# Shaping a nanobody against a DUF2007 protein

The target is a DUF2007 domain-containing protein from Bacteroidota, and the sequence used here may be just one domain of it.

Target sequence: MEGWTCIFTTNHLHEAELIKGMLEEHQIMAITVNKQDSVYLIGEVELYVQVDEAFLAMQIINKLNRE

Starting nanobody: QVQLVESGGGVVQAGGSLRLSCAASGSLFSLLNVAWYRQAPGNVRRLVAAIFPDGGATNYEDSVRGRFTISRDNAENTVSLQMNSLKPEDTAIYYCNVMAWNRGTGYFDESWGQGTQVTVSS

Folding the sequences together gives this model.
């Protein structure tokens, strides 16, 4: 996807959606791409941001302390 | 766990060129998000250029676009910043930064180089 980069992956859709919401609160648009199988939930969810915001997004994620 | 060593800084006249190099230990540099930042005296550290694993996508601060080129050499485990048409306002300490996703912790592992001084005289 032109102008976008994947900054992380997870096996848990709700984690990706939570991070997407946090980035959007900081005015950073994020897109989740769910590549998991719908029956067994095997696979990954990817989170994409625009390349000009990627390093800021990664810094925000680190600042917000996750468990 | 990536250790970074910057080189290539120095003093140059306006209009000149310099090439900064960031060398990393480790075999997976090709999978890393790499950026150059700079910090001018009295200012905060600001992003200058970035290169990403996805097909080598790049991003540049507007003031350097067209003058600076970031590139990756995975065989040499280096990222370079070619700086052309240098101006006095490019004077700063330049830092290499790496951000690598750590699935085990849920954070990005961040590494910084020690910085290399670039001074552009008028």
């Amino acid at each position: 996807m032109e102008g976008w980069t994947c900054i992380f992956t997870t096996n848990h859709l709700h984690e990706a959606e939570l991070i997407k919401g946090m980035l959007e609160e900081h005015q950073i648009m994020a897109i989740t791409v769910n590549k998991q199988d719908s029956v067994y939930l095997i696979g990954e969810v990817e989170l994409y941001v625009q390349v000009d915001e990627a390093f800021l997004a990664m810094q925000i994620i680190n600042k917000l302390n996750r468990e | 766990q990536v250790q970074l060593v910057e080189s290539g800084g120095g003093v140059v006249q306006a209009g000149g060129s310099l090439r900064l190099s960031c060398a990393a230990s480790g075999s997976l540099f090709s999978l890393l998000n790499v950026a150059w930042y700079r910090q001018a005296p009295g200012n905060v550290r600001r992003l200058v250029a970035a290169i990403f694993p996805d097909g080598g996508a790049t991003n540049y601060e507007d003031s350097v676009r067209g003058r600076f080129t970031i590139s990756r050499d995975n065989a040499e485990n280096t990222v370079s910043l070619q700086m052309n048409s240098l101006k006095p306002e490019d004077t700063a300490i330049y830092y290499c930064n790496v951000m690598a996703w750590n699935r085990g912790t849920g954070y990005f592992d961040e590494s910084w180089g020690q910085g290399t001084q670039v001074t552009v005289s008028s």

The site combines strand residues, including Thr5, Ile7, Phe8 and Thr9, with a helical face bearing Phe55, Met58, Gln59, Ile61, Asn62 and Asn65. The starting nanobody surrounds target Phe55 with residues from all three CDR loops and the framework, while CDR3 reaches across both strand and helix. Numbering is sequential along each chain and follows no antibody scheme. All structures are computed, and every verdict on binding comes from a predicted interface score, with nothing measured. Each variant is built from, and compared with, the best design so far, called the template.

## 1. Ala35 to Phe, Tyr107 to Arg

Changing Ala35 to Phe in CDR1 and Tyr107 to Arg in CDR3 gives a poorer predicted binder. Ala35 rests against target Phe55, whereas the bulkier Phe meets Met58. Tyr107 lies along target Asn62, Asn65 and Arg66; Arg keeps the Asn65 contact and hydrogen-bonds to the backbone of Leu64, Asn65 and Glu67. The nanobody also sits differently, suggesting that the original arrangement cannot accommodate this pair.

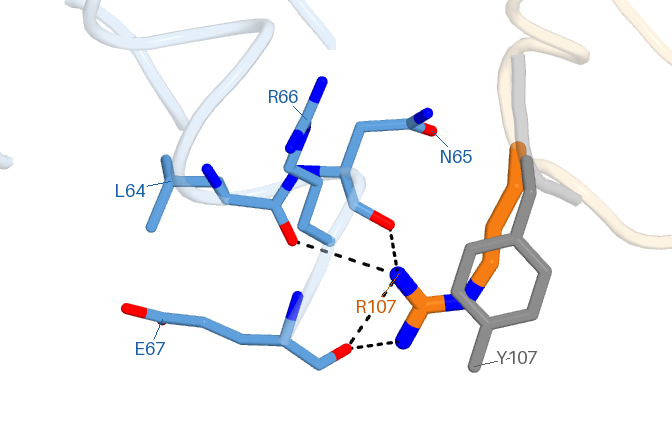
Tyr107 to Arg near target Leu64 to Glu67, with the old binder laid onto the new pose; the old side chain is gray, the new one orange and the target residues blue. These views use one predicted model apiece and draw its polar contacts as dashes; a bond that most other predictions lack is treated as absent in the text.

## 2. Asn59 to Phe, Trp101 to Thr

Asn59 to Phe in CDR2, with Trp101 to Thr in CDR3, is inferior by the score. Position 59 touches target Val51 and Asp52 either way. Trp101, however, leans on target Phe8 and hydrogen-bonds to the Thr9 backbone, while the small Thr finds no lasting partner. Binder Arg103 also lets go of Thr9 and Glu44, and binder Leu47 leaves Phe55. Losing the large ring plausibly loosens the loop.

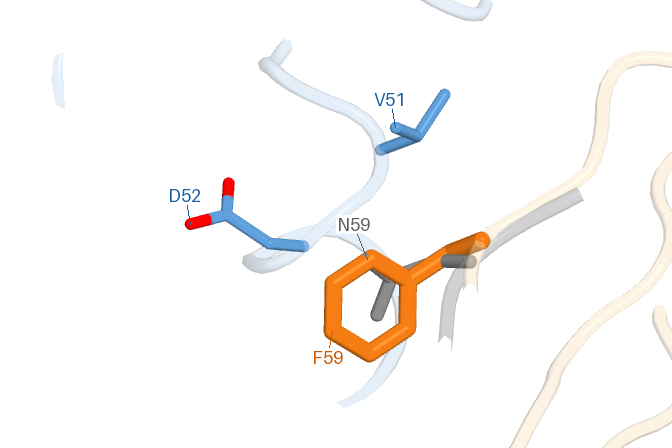
Asn59 to Phe beside target Val51 and Asp52.

## 3. Arg103 to Leu, Gly106 to Tyr

Two CDR3 substitutions, Arg103 to Leu and Gly106 to Tyr, bring a large predicted loss. In the template, Arg103 hydrogen-bonds to target Thr9 and forms a salt bridge with Glu44, neither of which Leu can do. Gly106 has no stable contact, but Tyr adds bulk and restricts the backbone. The variant cannot be placed reliably on the target, so either explanation is tentative.

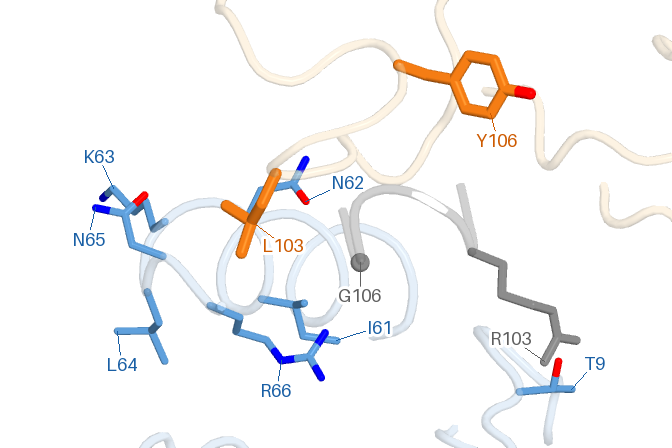
Arg103 to Leu and Gly106 to Tyr, laid onto the template's pose near target Thr9 and Ile61 to Arg66.

## 4. Gly106 to Lys, Tyr107 to Leu

With Gly106 to Lys and Tyr107 to Leu in CDR3, the nanobody is superior by the score. Where Gly had no regular partner, Lys106 lies against target Glu15, forms a salt bridge with it, and hydrogen-bonds through its backbone to Asn65. Leu107 still covers target Asn62, Asn65 and Arg66, although Tyr's hydrogen bond to the Arg66 backbone is gone. The new charge pair is a likely contributor, but neither substitution is tested alone. Both enter the template.

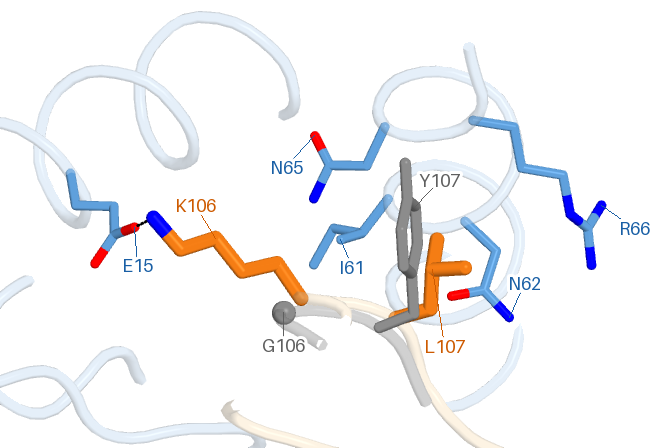
Gly106 to Lys and Tyr107 to Leu with target Glu15, Asn62, Asn65 and Arg66.

## 5. Trp101 to Val, Leu107 to Asn

Substituting Trp101 to Val and Leu107 to Asn in CDR3 makes a much poorer predicted binder. No dependable pose emerges, so we must reason from the template. Val is probably too short to replace Trp against target Phe8, and Asn offers less nonpolar surface than Leu to target Asn62, Asn65 and Arg66.

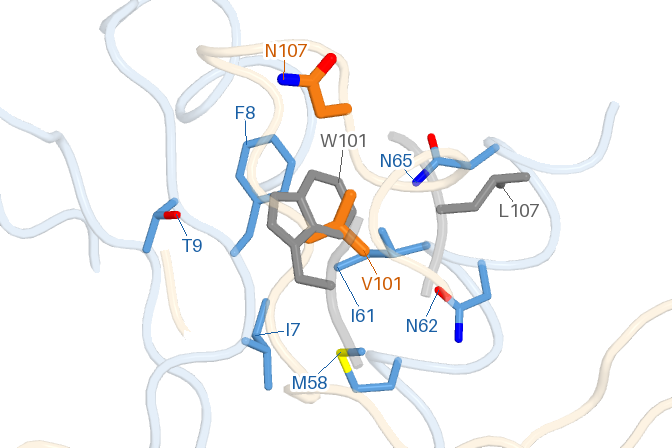
Trp101 to Val and Leu107 to Asn near target Phe8, Asn62 and Asn65.

## 6. Leu107 to Arg, Phe108 to Tyr

Leu107 to Arg and Phe108 to Tyr, neighbours in CDR3, are together far inferior by the score. Tyr108 retains Phe's contacts with target Ile7, Met58, Ile61 and Asn62 and adds a hydrogen bond to the Ile7 backbone. Arg107 bonds to the target Asn62 backbone but gives up Asn65 and Arg66. Extra hydrogen bonds are no guarantee: lost packing, or the cost of burying a hydroxyl, may outweigh them.

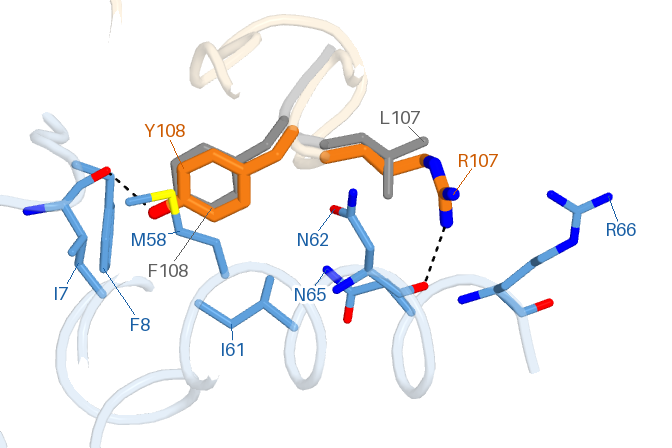
Leu107 to Arg and Phe108 to Tyr among target Ile7, Met58, Ile61, Asn62 and Asn65.

## 7. Phe52 to Ala, Asp54 to Gly

In CDR2, Phe52 to Ala and Asp54 to Gly yield a predicted gain. Phe52 touches target Thr5, Val51, Ala54 and Phe55, while Ala only grazes Thr5 and Val51. Gly54 drops Asp's hydrogen bonds to target Thr5 and the Cys6 backbone. Binder Asn33 now takes over those bonds, settling against Thr5 and leaving Met58. Smaller CDR2 side chains may let CDR1 fit the strand more closely. This variant becomes the template.

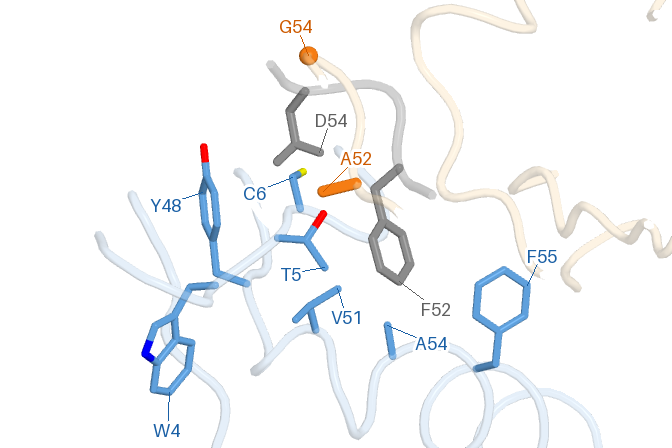
Phe52 to Ala and Asp54 to Gly beside target Thr5, Cys6, Val51 and Phe55.

## 8. Thr58 to Met, Trp101 to Ala

Pairing Thr58 to Met in CDR2 with Trp101 to Ala in CDR3 causes a large predicted loss, and the placement becomes uncertain. Binder Thr58 only brushes target Val51, but Trp101 in this template meets both Phe8 and Ile19. A methyl group is unlikely to span that hydrophobic patch, making Ala101 the likelier cause.

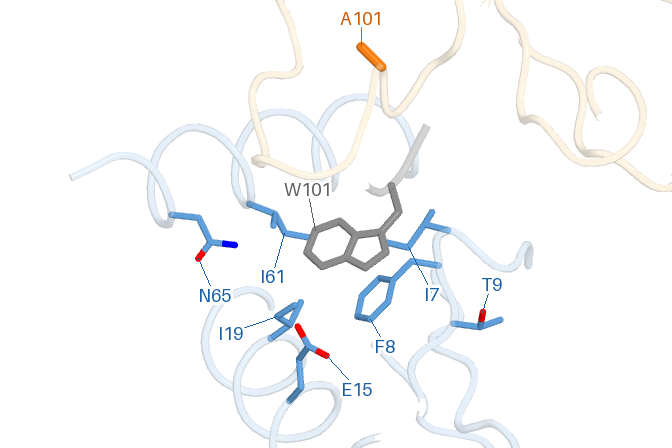
Trp101 to Ala, laid onto the template's pose near target Phe8 and Ile19.

## 9. Lys106 to Leu, Phe108 to Lys

The CDR3 variant carrying Lys106 to Leu and Phe108 to Lys is a far poorer predicted binder. It has no trustworthy pose, but chemistry suggests two problems. Leu cannot pair with the charge of target Glu15, and Lys108 would bring a charge where Phe nestles among target Ile7, Phe8, Met58 and Ile61.

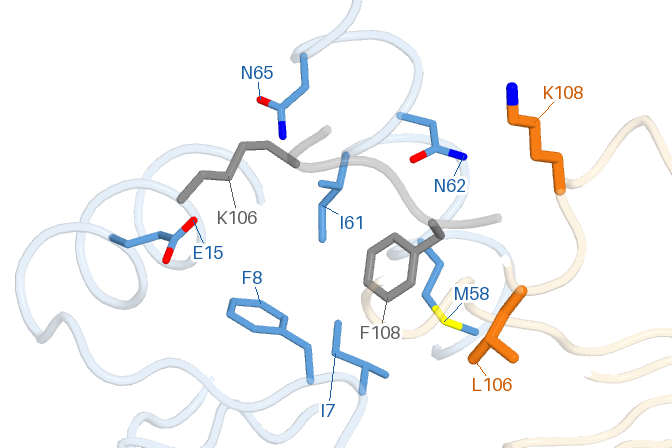
Lys106 to Leu and Phe108 to Lys, laid onto the template's pose near target Ile7, Glu15, Met58 and Ile61.

## 10. Leu107 to Thr, Phe108 to Leu

Leu107 to Thr with Phe108 to Leu is markedly inferior by the score, and the complex is left unresolved. Thr probably covers less of target Asn62, Asn65 and Arg66. Leu108 stays hydrophobic but lacks the flat ring that fits between the target's strand and helix. Shape may therefore matter here, though the two effects cannot be separated.

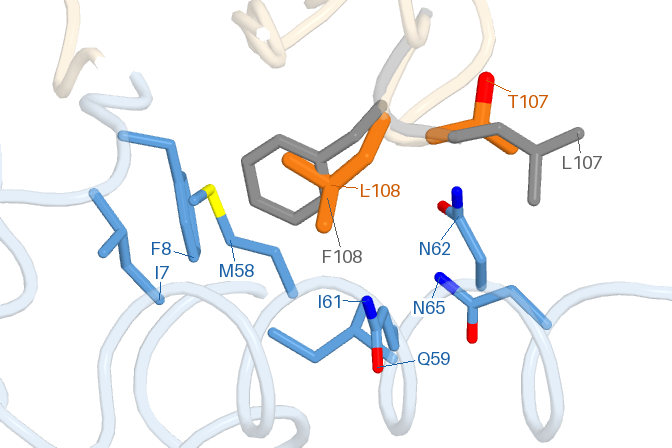
Leu107 to Thr and Phe108 to Leu, laid onto the template's pose near target Ile7, Met58, Asn62 and Asn65.

## 11. Thr58 to Phe, Trp101 to Val

Thr58 to Phe in CDR2 and Trp101 to Val in CDR3 produce a steep predicted loss, with no reliable placement. An aromatic ring added at the margin, near target Val51, apparently cannot make up for one removed from Phe8 and Ile19. Replacing Trp101 has now accompanied a loss with several different companion substitutions.

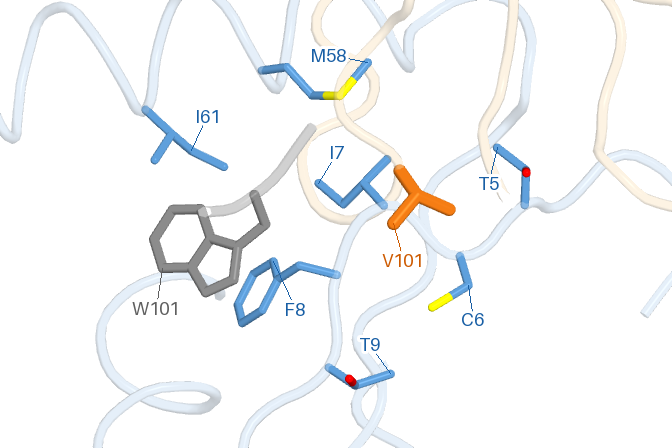
Trp101 to Val, laid onto the template's pose near target Ile7, Phe8 and Thr9.

## 12. Arg103 to Lys, Leu107 to Val

Arg103 to Lys and Leu107 to Val, both in CDR3, leave the design far inferior by the score. In this template, Arg103 hydrogen-bonds to target Asn11 and the Thr9 backbone; Lys instead rests on His12. Val107 merely skims target Asn65, losing Asn62 and Arg66. Preserving charge and hydrophobicity seems insufficient when reach and hydrogen-bond geometry change.

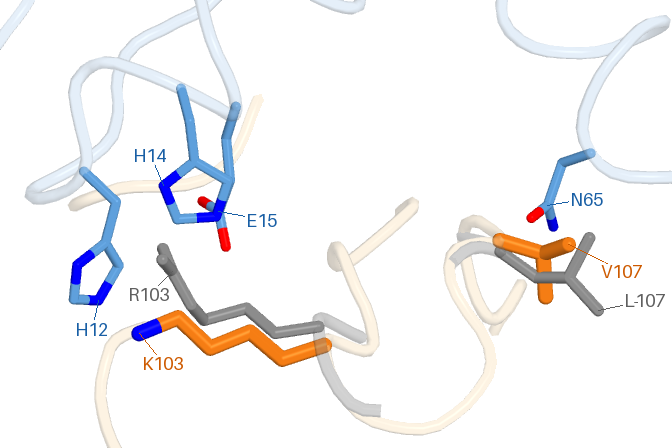
Arg103 to Lys and Leu107 to Val near target His12 and Asn65, with the old binder laid onto the new pose.

## 13. Asn33 to Ser, Val34 to Met

In CDR1, Asn33 to Ser plus Val34 to Met gives a much poorer predicted binder whose position is uncertain. Ser may be too short to reproduce Asn's hydrogen bonds with target Thr5 and the Cys6 backbone. Val34 hardly meets target Phe55, so any effect of Met might come through the loop's shape.

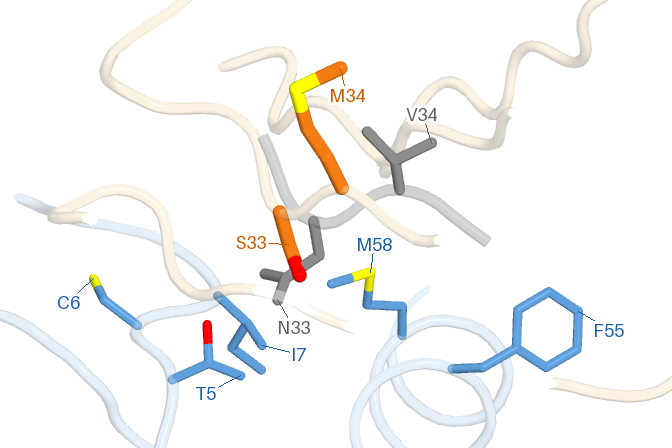
Asn33 to Ser and Val34 to Met near target Thr5, Cys6 and Phe55.

## 14. Asn33 to Thr, Ala35 to Pro

Changing Asn33 to Thr and Ala35 to Pro in CDR1 results in a large predicted loss. Thr33 holds target Thr5 but loses Cys6 and Phe55. Pro35 gives up Ala's contact with Phe55, and binder Ala50 loses it too. Binder Asn59 gains a hydrogen bond to target Asp52, which seems a poor exchange for the disrupted packing around Phe55.

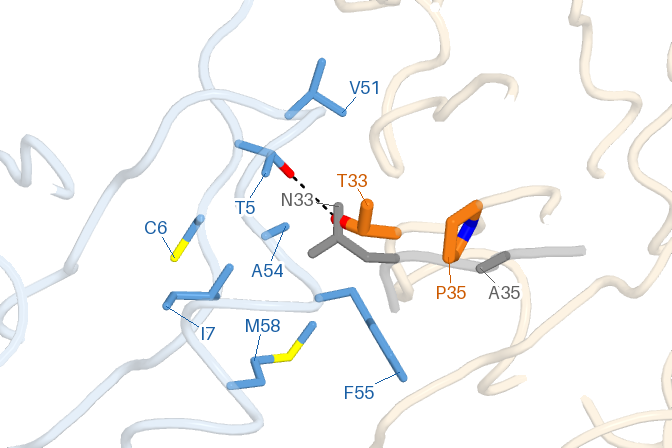
Asn33 to Thr and Ala35 to Pro near target Thr5, Cys6, Phe55 and Met58.

## 15. Thr58 to Glu, Asn59 to Ser

The CDR2 pair Thr58 to Glu and Asn59 to Ser is about level with the template by the score. Glu58, like Thr, scarcely reaches target Val51. Ser59 keeps the contact with target Asp52 and also meets Val51. This edge appears to tolerate these polar substitutions, but they are not carried forward.

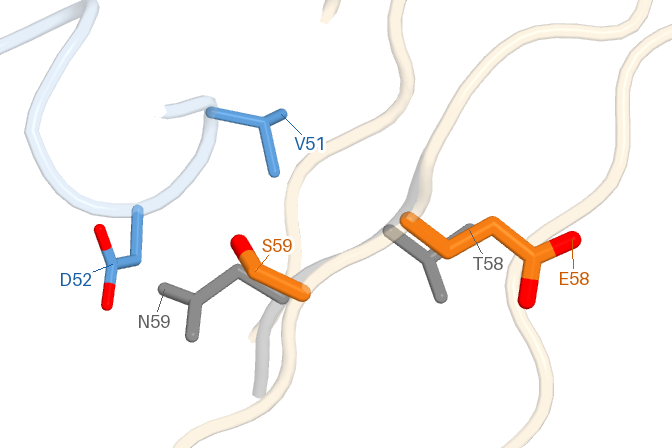
Thr58 to Glu and Asn59 to Ser beside target Val51 and Asp52.

## 16. Lys106 to His, Leu107 to Arg

Lys106 to His and Leu107 to Arg in CDR3 make a far poorer predicted binder. His, shorter and usually neutral, loses the salt bridge to target Glu15 and the backbone hydrogen bond to Asn65. Arg107 bonds to the backbone of target Leu64, Asn65 and Glu67 in an altered pose, as in variant 1, abandoning Leu's contacts with Asn62 and Arg66.

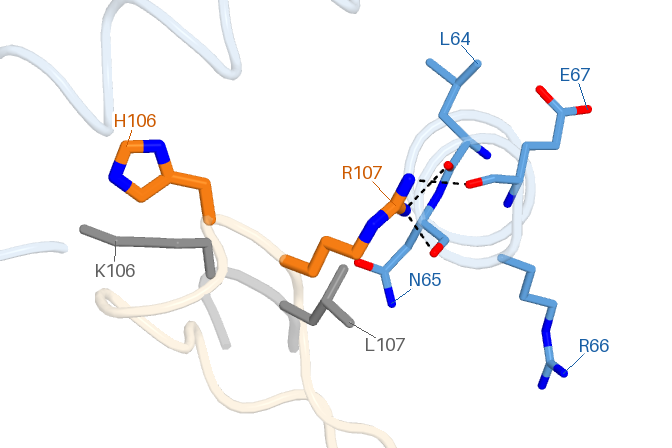
Lys106 to His and Leu107 to Arg near target Leu64 to Glu67, with the old binder laid onto the new pose.

## What this target wants from a binder

The best design is variant 7, which carries Phe52 to Ala, Asp54 to Gly, Gly106 to Lys and Tyr107 to Leu. It is far superior to the start by the score, and its interface is predicted with confidence.

Final nanobody: QVQLVESGGGVVQAGGSLRLSCAASGSLFSLLNVAWYRQAPGNVRRLVAAIAPGGGATNYEDSVRGRFTISRDNAENTVSLQMNSLKPEDTAIYYCNVMAWNRGTKLFDESWGQGTQVTVSS

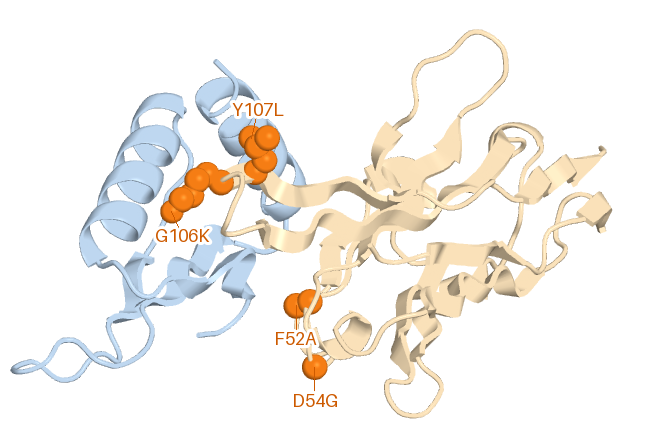
The final complex, with the target pale blue, the binder pale orange and side chains that differ from the start as orange spheres.

The predictions favor an aromatic core in CDR3, with Trp101 on target Phe8 and Ile19, and Phe108 among target Ile7, Phe8, Met58 and Ile61. Around it, they favor a long cation, Lys106, opposite target Glu15, Arg103 hydrogen-bonding to target Thr9 and Asn11, and nonpolar Leu107 along target Asn62, Asn65 and Arg66.

Elsewhere, they favor small residues at binder positions 52 and 54, with Asn33 bonding to the target strand. Binder Ala35, Ala50 and Met99 enclose target Phe55, and framework Tyr37 hydrogen-bonds to target Gln59, although positions 37, 50 and 99 are untested.

Because the substitutions come in pairs, preferences at single positions remain inferences. With that caution, the predictions argue against shrinking Trp101, replacing Phe108 or Arg103, removing the charge at 106, putting Arg, Asn, Thr or Val at 107, or disturbing CDR1 where it meets target Thr5 and Phe55.